# Editing an antibody Fv against a Paenibacillus gamma-glutamylcyclotransferase family protein

Target sequence: MHNVFVYGTLRKGEGNHGLIADAACLAMTASIKGVLIDTGLGYPGLLEGEGEVAGELYVVSDRHLERLDELEEYFGEGDEENEYDRVEVEVRTDGGSTRAWAYYYKKAGYGDAAAGSYPSFPDWKAYRMRG

Starting Fv, with its heavy chain (HC) and light chain (LC) each numbered sequentially: VH: QVQLQQSGAELVKPGASVKLSCKASGYTISRSRSYWVKQRPGQGLEWIGEILPFAGIPNFNEKFKSKATLTVDKSSSTAYMQLSSLTSEDSAVYYCTRRKTLFYWGQGTLVTVSA VL: DIQMTQSPASLSVSVGETVTITCRASENIHRSLAWYQQKQGKSPQLLVYATSKLADGVPSRFSGSGSGTQYSLKINSLQSEDFGSYYCQHVGENSYTFGGGTKLEIK

Here is the predicted structure of the unmutated complex.
Amino acid sequence: MHNVFVYGTLRKGEGNHGLIADAACLAMTASIKGVLIDTGLGYPGLLEGEGEVAGELYVVSDRHLERLDELEEYFGEGDEENEYDRVEVEVRTDGGSTRAWAYYYKKAGYGDAAAGSYPSFPDWKAYRMRG
Amino acid sequence: QVQLQQSGAELVKPGASVKLSCKASGYTISRSRSYWVKQRPGQGLEWIGEILPFAGIPNFNEKFKSKATLTVDKSSSTAYMQLSSLTSEDSAVYYCTRRKTLFYWGQGTLVTVSA
Amino acid sequence: DIQMTQSPASLSVSVGETVTITCRASENIHRSLAWYQQKQGKSPQLLVYATSKLADGVPSRFSGSGSGTQYSLKINSLQSEDFGSYYCQHVGENSYTFGGGTKLEIK
């Protein structure tokens, strides 16, 4: 079993949530250190940064994690074809801190989504509601 | 070179099924999701559905959910779409394409449904 | 489901003219929009992605713009090779809705 922090299209009510809908939710309100950018391709990118990113924490099976890796185009550590890297991070919840996987965006040059080129934001759901 | 090679034209009878293929070549394209698009003669483009190549989990345009079945053979980097209970409305060119890069489209497969 | 309304359905114009094609989405699509060109009997070819990014090899006379629900493709100084059909597409997280298309013909 794996802890996974989700911040974008995998969140409850978002379009890809179905891939983890049968997994246990440890926290509906969780956060990690970082920032989000809009990739312009219908989903956010998580980047390192000093902000606080809102998300949700799930416990998933090996099979779920394979599906998530495929969705995020993570092919293994160090693969130059990765769109996202899967990285273990500290997640904060009301119950304290825990370690979980999160997907960090690598394809900065693909849609010109590098940090500093687009406004960053802390919450994908709130971002989508504004407009 | 990176290519999506689609199977040849099909002439089929109403009520039958047909299975179309889309073979990917090139390192990057064989690892990424692809989706299928329908174009009737003289008409616009409609997306049909996509499938995660390793997990085998499909995602459909609701319009095509009962019409199309998607599968993948990972060992040959080939995606398949089966169309069932064919009618004249299914006569079209069918394309496969990749989701993330959008650059690579197959050449299309013409399906003609005729009595 | 997101609907994409593309206009005009057809245009008859001369070489050298400037054309604007528009797409309206039924809800905010956050600039997740692509434009394609399709020549008679050929597969669609990507022109623009992420609203305004030109695909490799696309001439600078093509440009995309927009935000929210309103998007445009502009073609400056039309060339003879630019005639054909054009489609917008919302490239969403789990849907890929196309606009109805615009047929660009020689006047």

The effect of each edit was inferred from structure prediction, so structures and outcomes alike were computed, not measured.

## HC R31P

HC Arg31, in CDR-H1, packed against target Phe75 and formed a salt bridge with target Asp79. With R31P, binding was expected to stay level with the running best, still the starting Fv. Proline only grazed Phe75 and could form no salt bridge. That charge pair seemed dispensable, although new contacts, including HC Ser30 against Phe75, may have compensated.

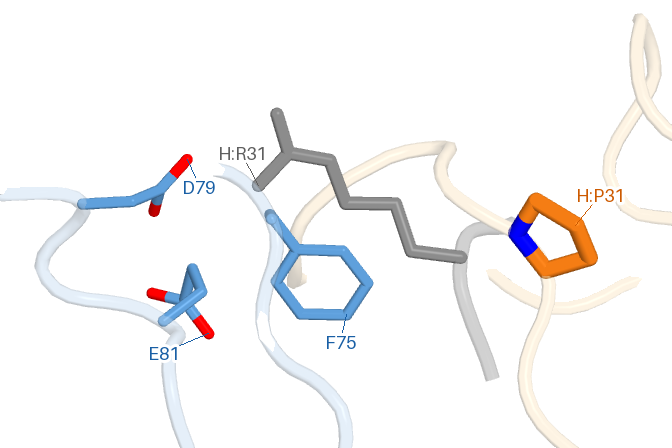
HC R31P beside target Phe75, Asp79 and Glu81, with the old side chain gray, the new one orange and target residues blue. In every panel, a dashed line is a polar contact in that particular model; some don't hold up in repeat predictions, and the text doesn't count them.

## LC R31I

LC Arg31, in CDR-L1, made only glancing contact with target Gly40. In terms of predicted binding, R31I made the Fv far superior to the running best, and it was carried forward. Isoleucine packed against target Asp38, Gly40 and Pro119. Nearby, LC Lys53 gained packing on target Tyr118, and LC Val91 gained a backbone hydrogen bond with target Gly42. A compact, branched side chain probably fitted this patch better than a long, flexible one.

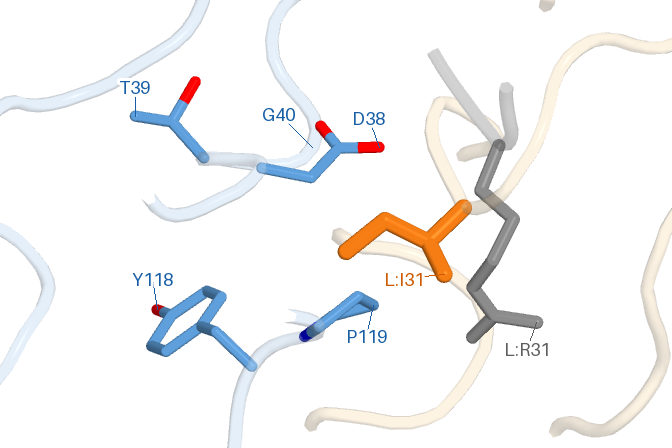
LC R31I beside target Asp38, Gly40 and Pro119.

## HC A55L

HC Ala55, in CDR-H2, hydrogen-bonded through its backbone to target Glu70. For the A55L mutant, the predicted affinity held steady. Leucine kept that bond and added packing against target Arg67. The backbone bond needed no particular side chain, and leaning on a flexible arginine apparently added little.

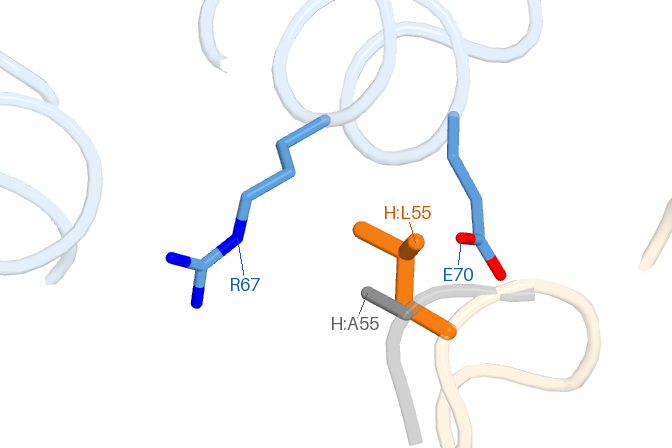
HC A55L beside target Arg67 and Glu70.

## HC F54L

HC Phe54, also in CDR-H2, packed on target Glu70 and hydrogen-bonded to it through the backbone. With F54L, binding was expected to increase relative to the running best, and this edit joined LC R31I in all later mutants. Leucine kept both interactions, while HC Leu52 gained packing on target Leu19 and HC Pro53 on Glu70. The smaller side chain may have let the loop settle closer to the target.

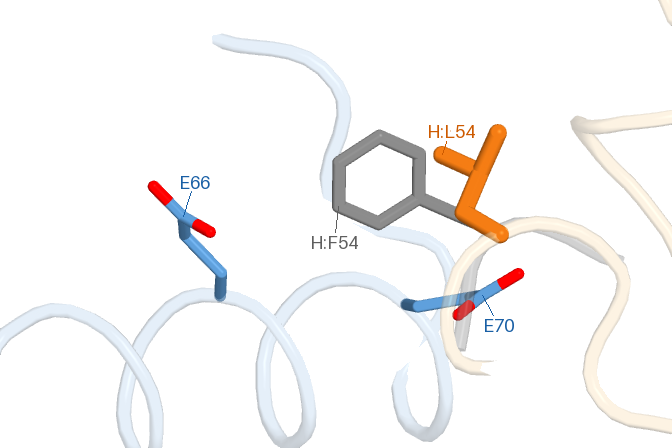
HC F54L beside target Glu66 and Glu70.

## LC K53N

LC Lys53, in CDR-L2, hydrogen-bonded to the side chain and backbone of target Ser117 and packed on target Tyr118. In modelled binding, K53N left the Fv on par with the running best. Asparagine replaced those contacts with a hydrogen bond to Tyr118. One polar arrangement seemed to serve as well as the other, with no need for a positive charge.

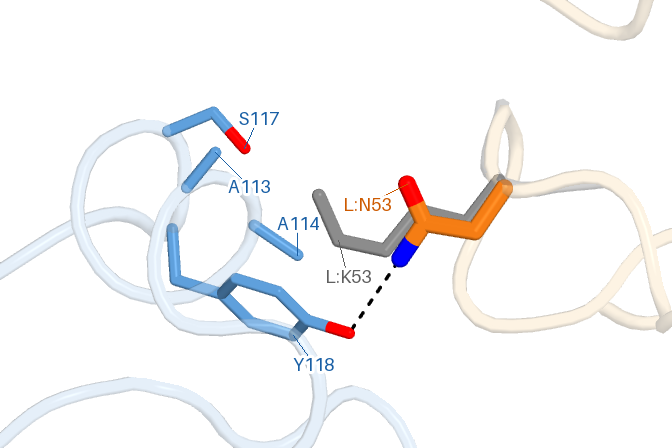
LC K53N beside target Ser117 and Tyr118.

## LC V91I

LC Val91, in CDR-L3, packed on target Leu41 and shared a backbone hydrogen bond with target Gly42. The computed affinity of the V91I mutant was about unchanged. Isoleucine preserved both contacts, suggesting that either branched hydrophobic residue suited Leu41 and that the extra carbon found little more to touch.

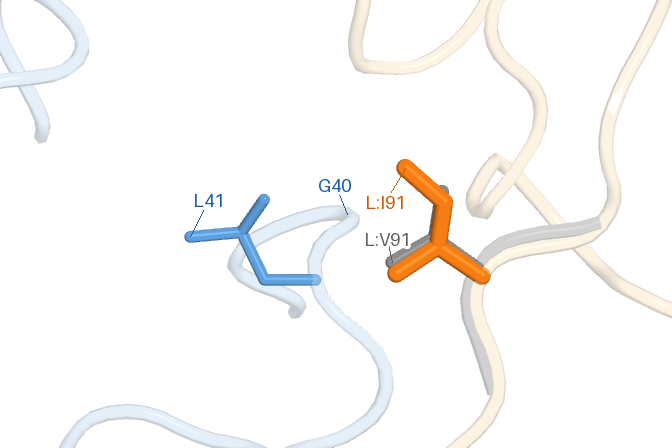
LC V91I beside target Gly40 and Leu41.

## HC R99F

HC Arg99, in CDR-H3, hydrogen-bonded to the backbone of target Leu41. Once R99F was introduced, binding was expected to remain level with the running best. Phenylalanine gave up the bond and merely brushed target Glu73, so the bond probably contributed little on balance.

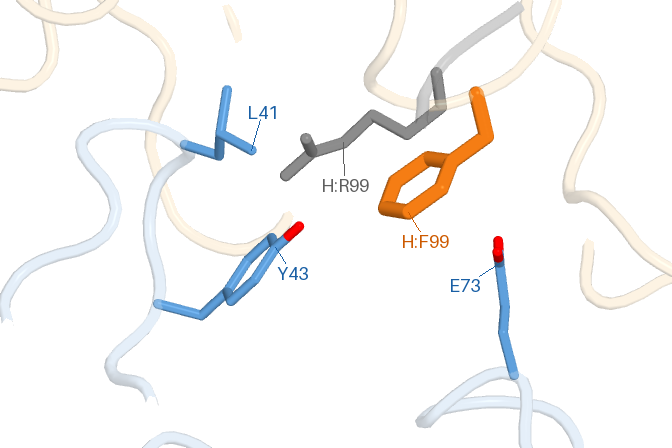
HC R99F beside target Leu41, Tyr43 and Glu73.

## HC R99W

The same HC Arg99, with its bond to the target Leu41 backbone, was next replaced by tryptophan. Predicted binding again put the mutant on par with the running best. Tryptophan lost the bond but packed against target Tyr43. Since arginine and both aromatic residues fared alike, this position appeared to accept large side chains without favoring a particular contact.

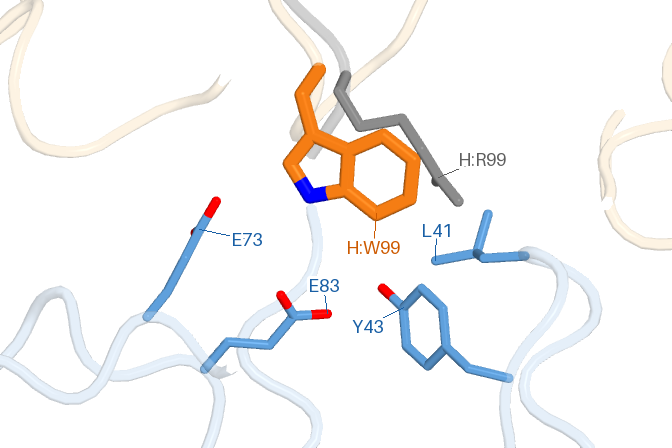
HC R99W beside target Leu41, Tyr43, Glu73 and Glu83.

## HC F103I

HC Phe103, in CDR-H3, had no persistent contact with the target. For F103I, the modelled affinity held steady. Isoleucine made no lasting contact either, although HC Lys100 stopped packing on target Glu73. A swap between hydrophobic residues outside the contact surface was evidently tolerated.

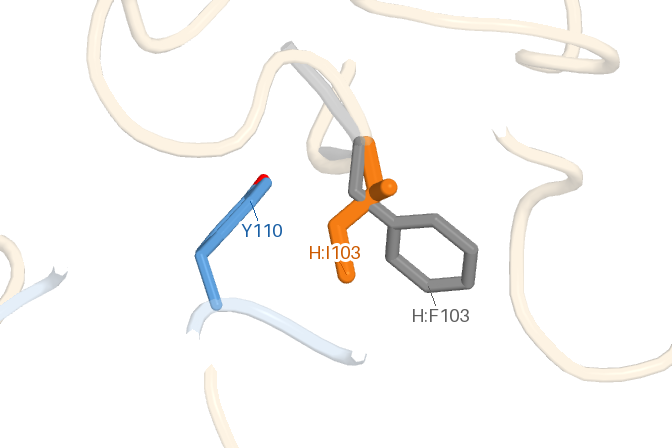
HC F103I near target Tyr110.

## LC I31M

LC Ile31 packed against target Asp38, Gly40 and Pro119. With I31M, binding was expected to fall far below that of the running best. Methionine barely reached Gly40, while LC Val91 lost its packing on target Leu41 and LC Lys53 lost a hydrogen bond to target Ser117. A few new contacts elsewhere did not compensate. Methionine is hydrophobic like isoleucine but long and flexible like arginine, so shape probably mattered here beyond hydrophobicity alone.

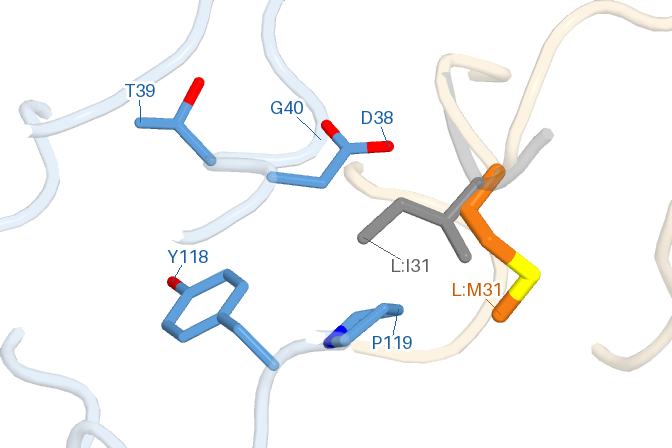
LC I31M beside target Asp38, Gly40 and Pro119.

## HC T101F

HC Thr101, in CDR-H3, did not touch the target consistently. In computed binding, T101F was comparable to the running best. Phenylalanine reached target Leu41, but HC Lys100 lost packing on target Glu73, and LC Asn28 on target Gly131. The hydrophobic gain may have been offset by these losses.

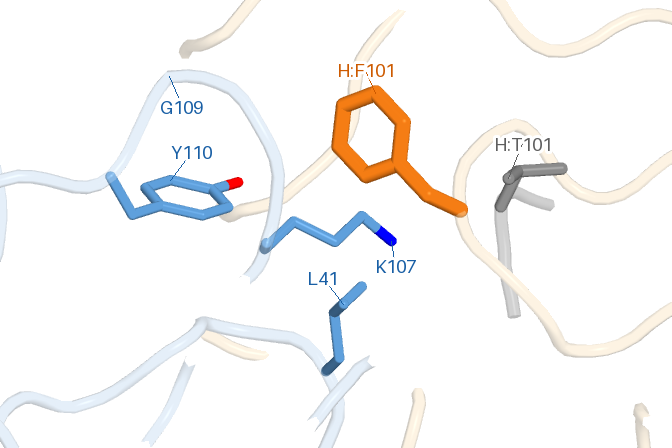
HC T101F beside target Leu41 and Tyr110.

## LC L33R

LC Leu33, in CDR-L1, only skimmed target Gly40. For L33R, the predicted affinity declined sharply. Arginine made no stable target contact, LC His30 lost its hydrogen bonds to the backbone of target Tyr127 and Arg128, and LC Ile31 came away from Gly40. Leucine at this position usually points into the antibody core, so a long, charged replacement probably disturbed the loop it supported.

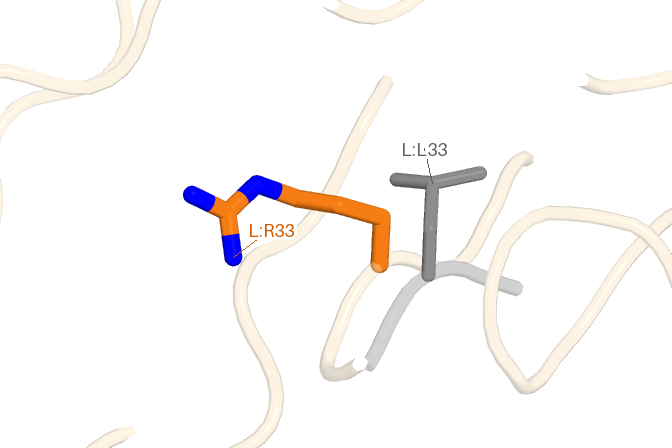
LC L33R, with no target residue close enough to be drawn.

## LC Y49T

LC Tyr49, a framework residue, lightly touched target Tyr118. With Y49T, binding was expected to match the running best. Threonine had no regular target contact, and LC Lys53 lost a hydrogen bond to target Ser117. As with K53N, contacts along this edge appeared to matter little.

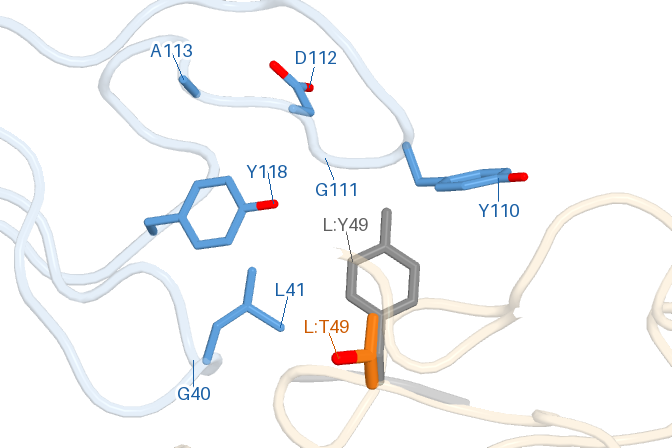
LC Y49T near target Gly40, Tyr110 and Tyr118.

## HC S30N

HC Ser30, in CDR-H1, had marginal contact with target Glu70. In predicted binding, S30N left the Fv on par with the running best. Asparagine formed no sustained contact, so exchanging small polar residues at this peripheral site probably changed little.

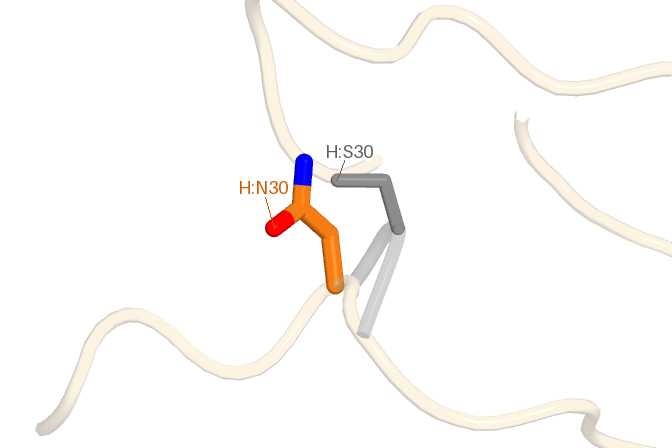
HC S30N, with no target residue near enough to be shown.

## The overall best design

The best design carried LC R31I and HC F54L. It was predicted to bind far better than the starting Fv, and its interface was modelled with confidence.

Final sequence: VH: QVQLQQSGAELVKPGASVKLSCKASGYTISRSRSYWVKQRPGQGLEWIGEILPLAGIPNFNEKFKSKATLTVDKSSSTAYMQLSSLTSEDSAVYYCTRRKTLFYWGQGTLVTVSA VL: DIQMTQSPASLSVSVGETVTITCRASENIHISLAWYQQKQGKSPQLLVYATSKLADGVPSRFSGSGSGTQYSLKINSLQSEDFGSYYCQHVGENSYTFGGGTKLEIK

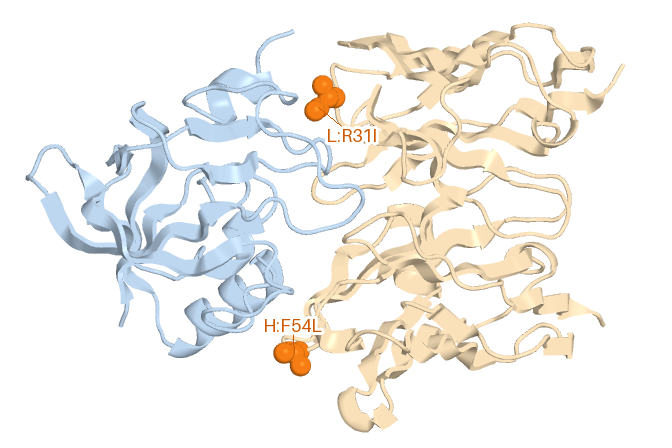
The whole final complex, with the target pale blue, the binder pale orange and the side chains changed by LC R31I and HC F54L as orange spheres.

## What the predictions favor for this target

Above all, the predictions favored a compact, branched hydrophobic side chain, isoleucine, at LC position 31, against target Asp38, Gly40 and Pro119. They also favored keeping LC Leu33, which probably supported both that contact and the hold of LC His30 on target Tyr127 and Arg128. Beside them, valine or isoleucine at LC position 91 covered target Leu41 and made a backbone bond to Gly42.

On the heavy chain, the predictions preferred leucine to phenylalanine at position 54. There, CDR-H2 met target Glu70 with packing and backbone hydrogen bonds, while HC Leu52 also reached target Leu19 and Leu71. HC Arg31 and Lys100 paired with the target's acidic residues Asp79, Glu81 and Glu73, although Arg31 was replaceable and Lys100, like Leu52 and LC His30, was never edited.

The predictions argued against long, flexible side chains at LC position 31 and against arginine at LC position 33. Added contacts from bulky residues at HC positions 55, 99 and 101 brought no predicted benefit, so close fit at a few positions appeared to matter more than simply touching more of the target.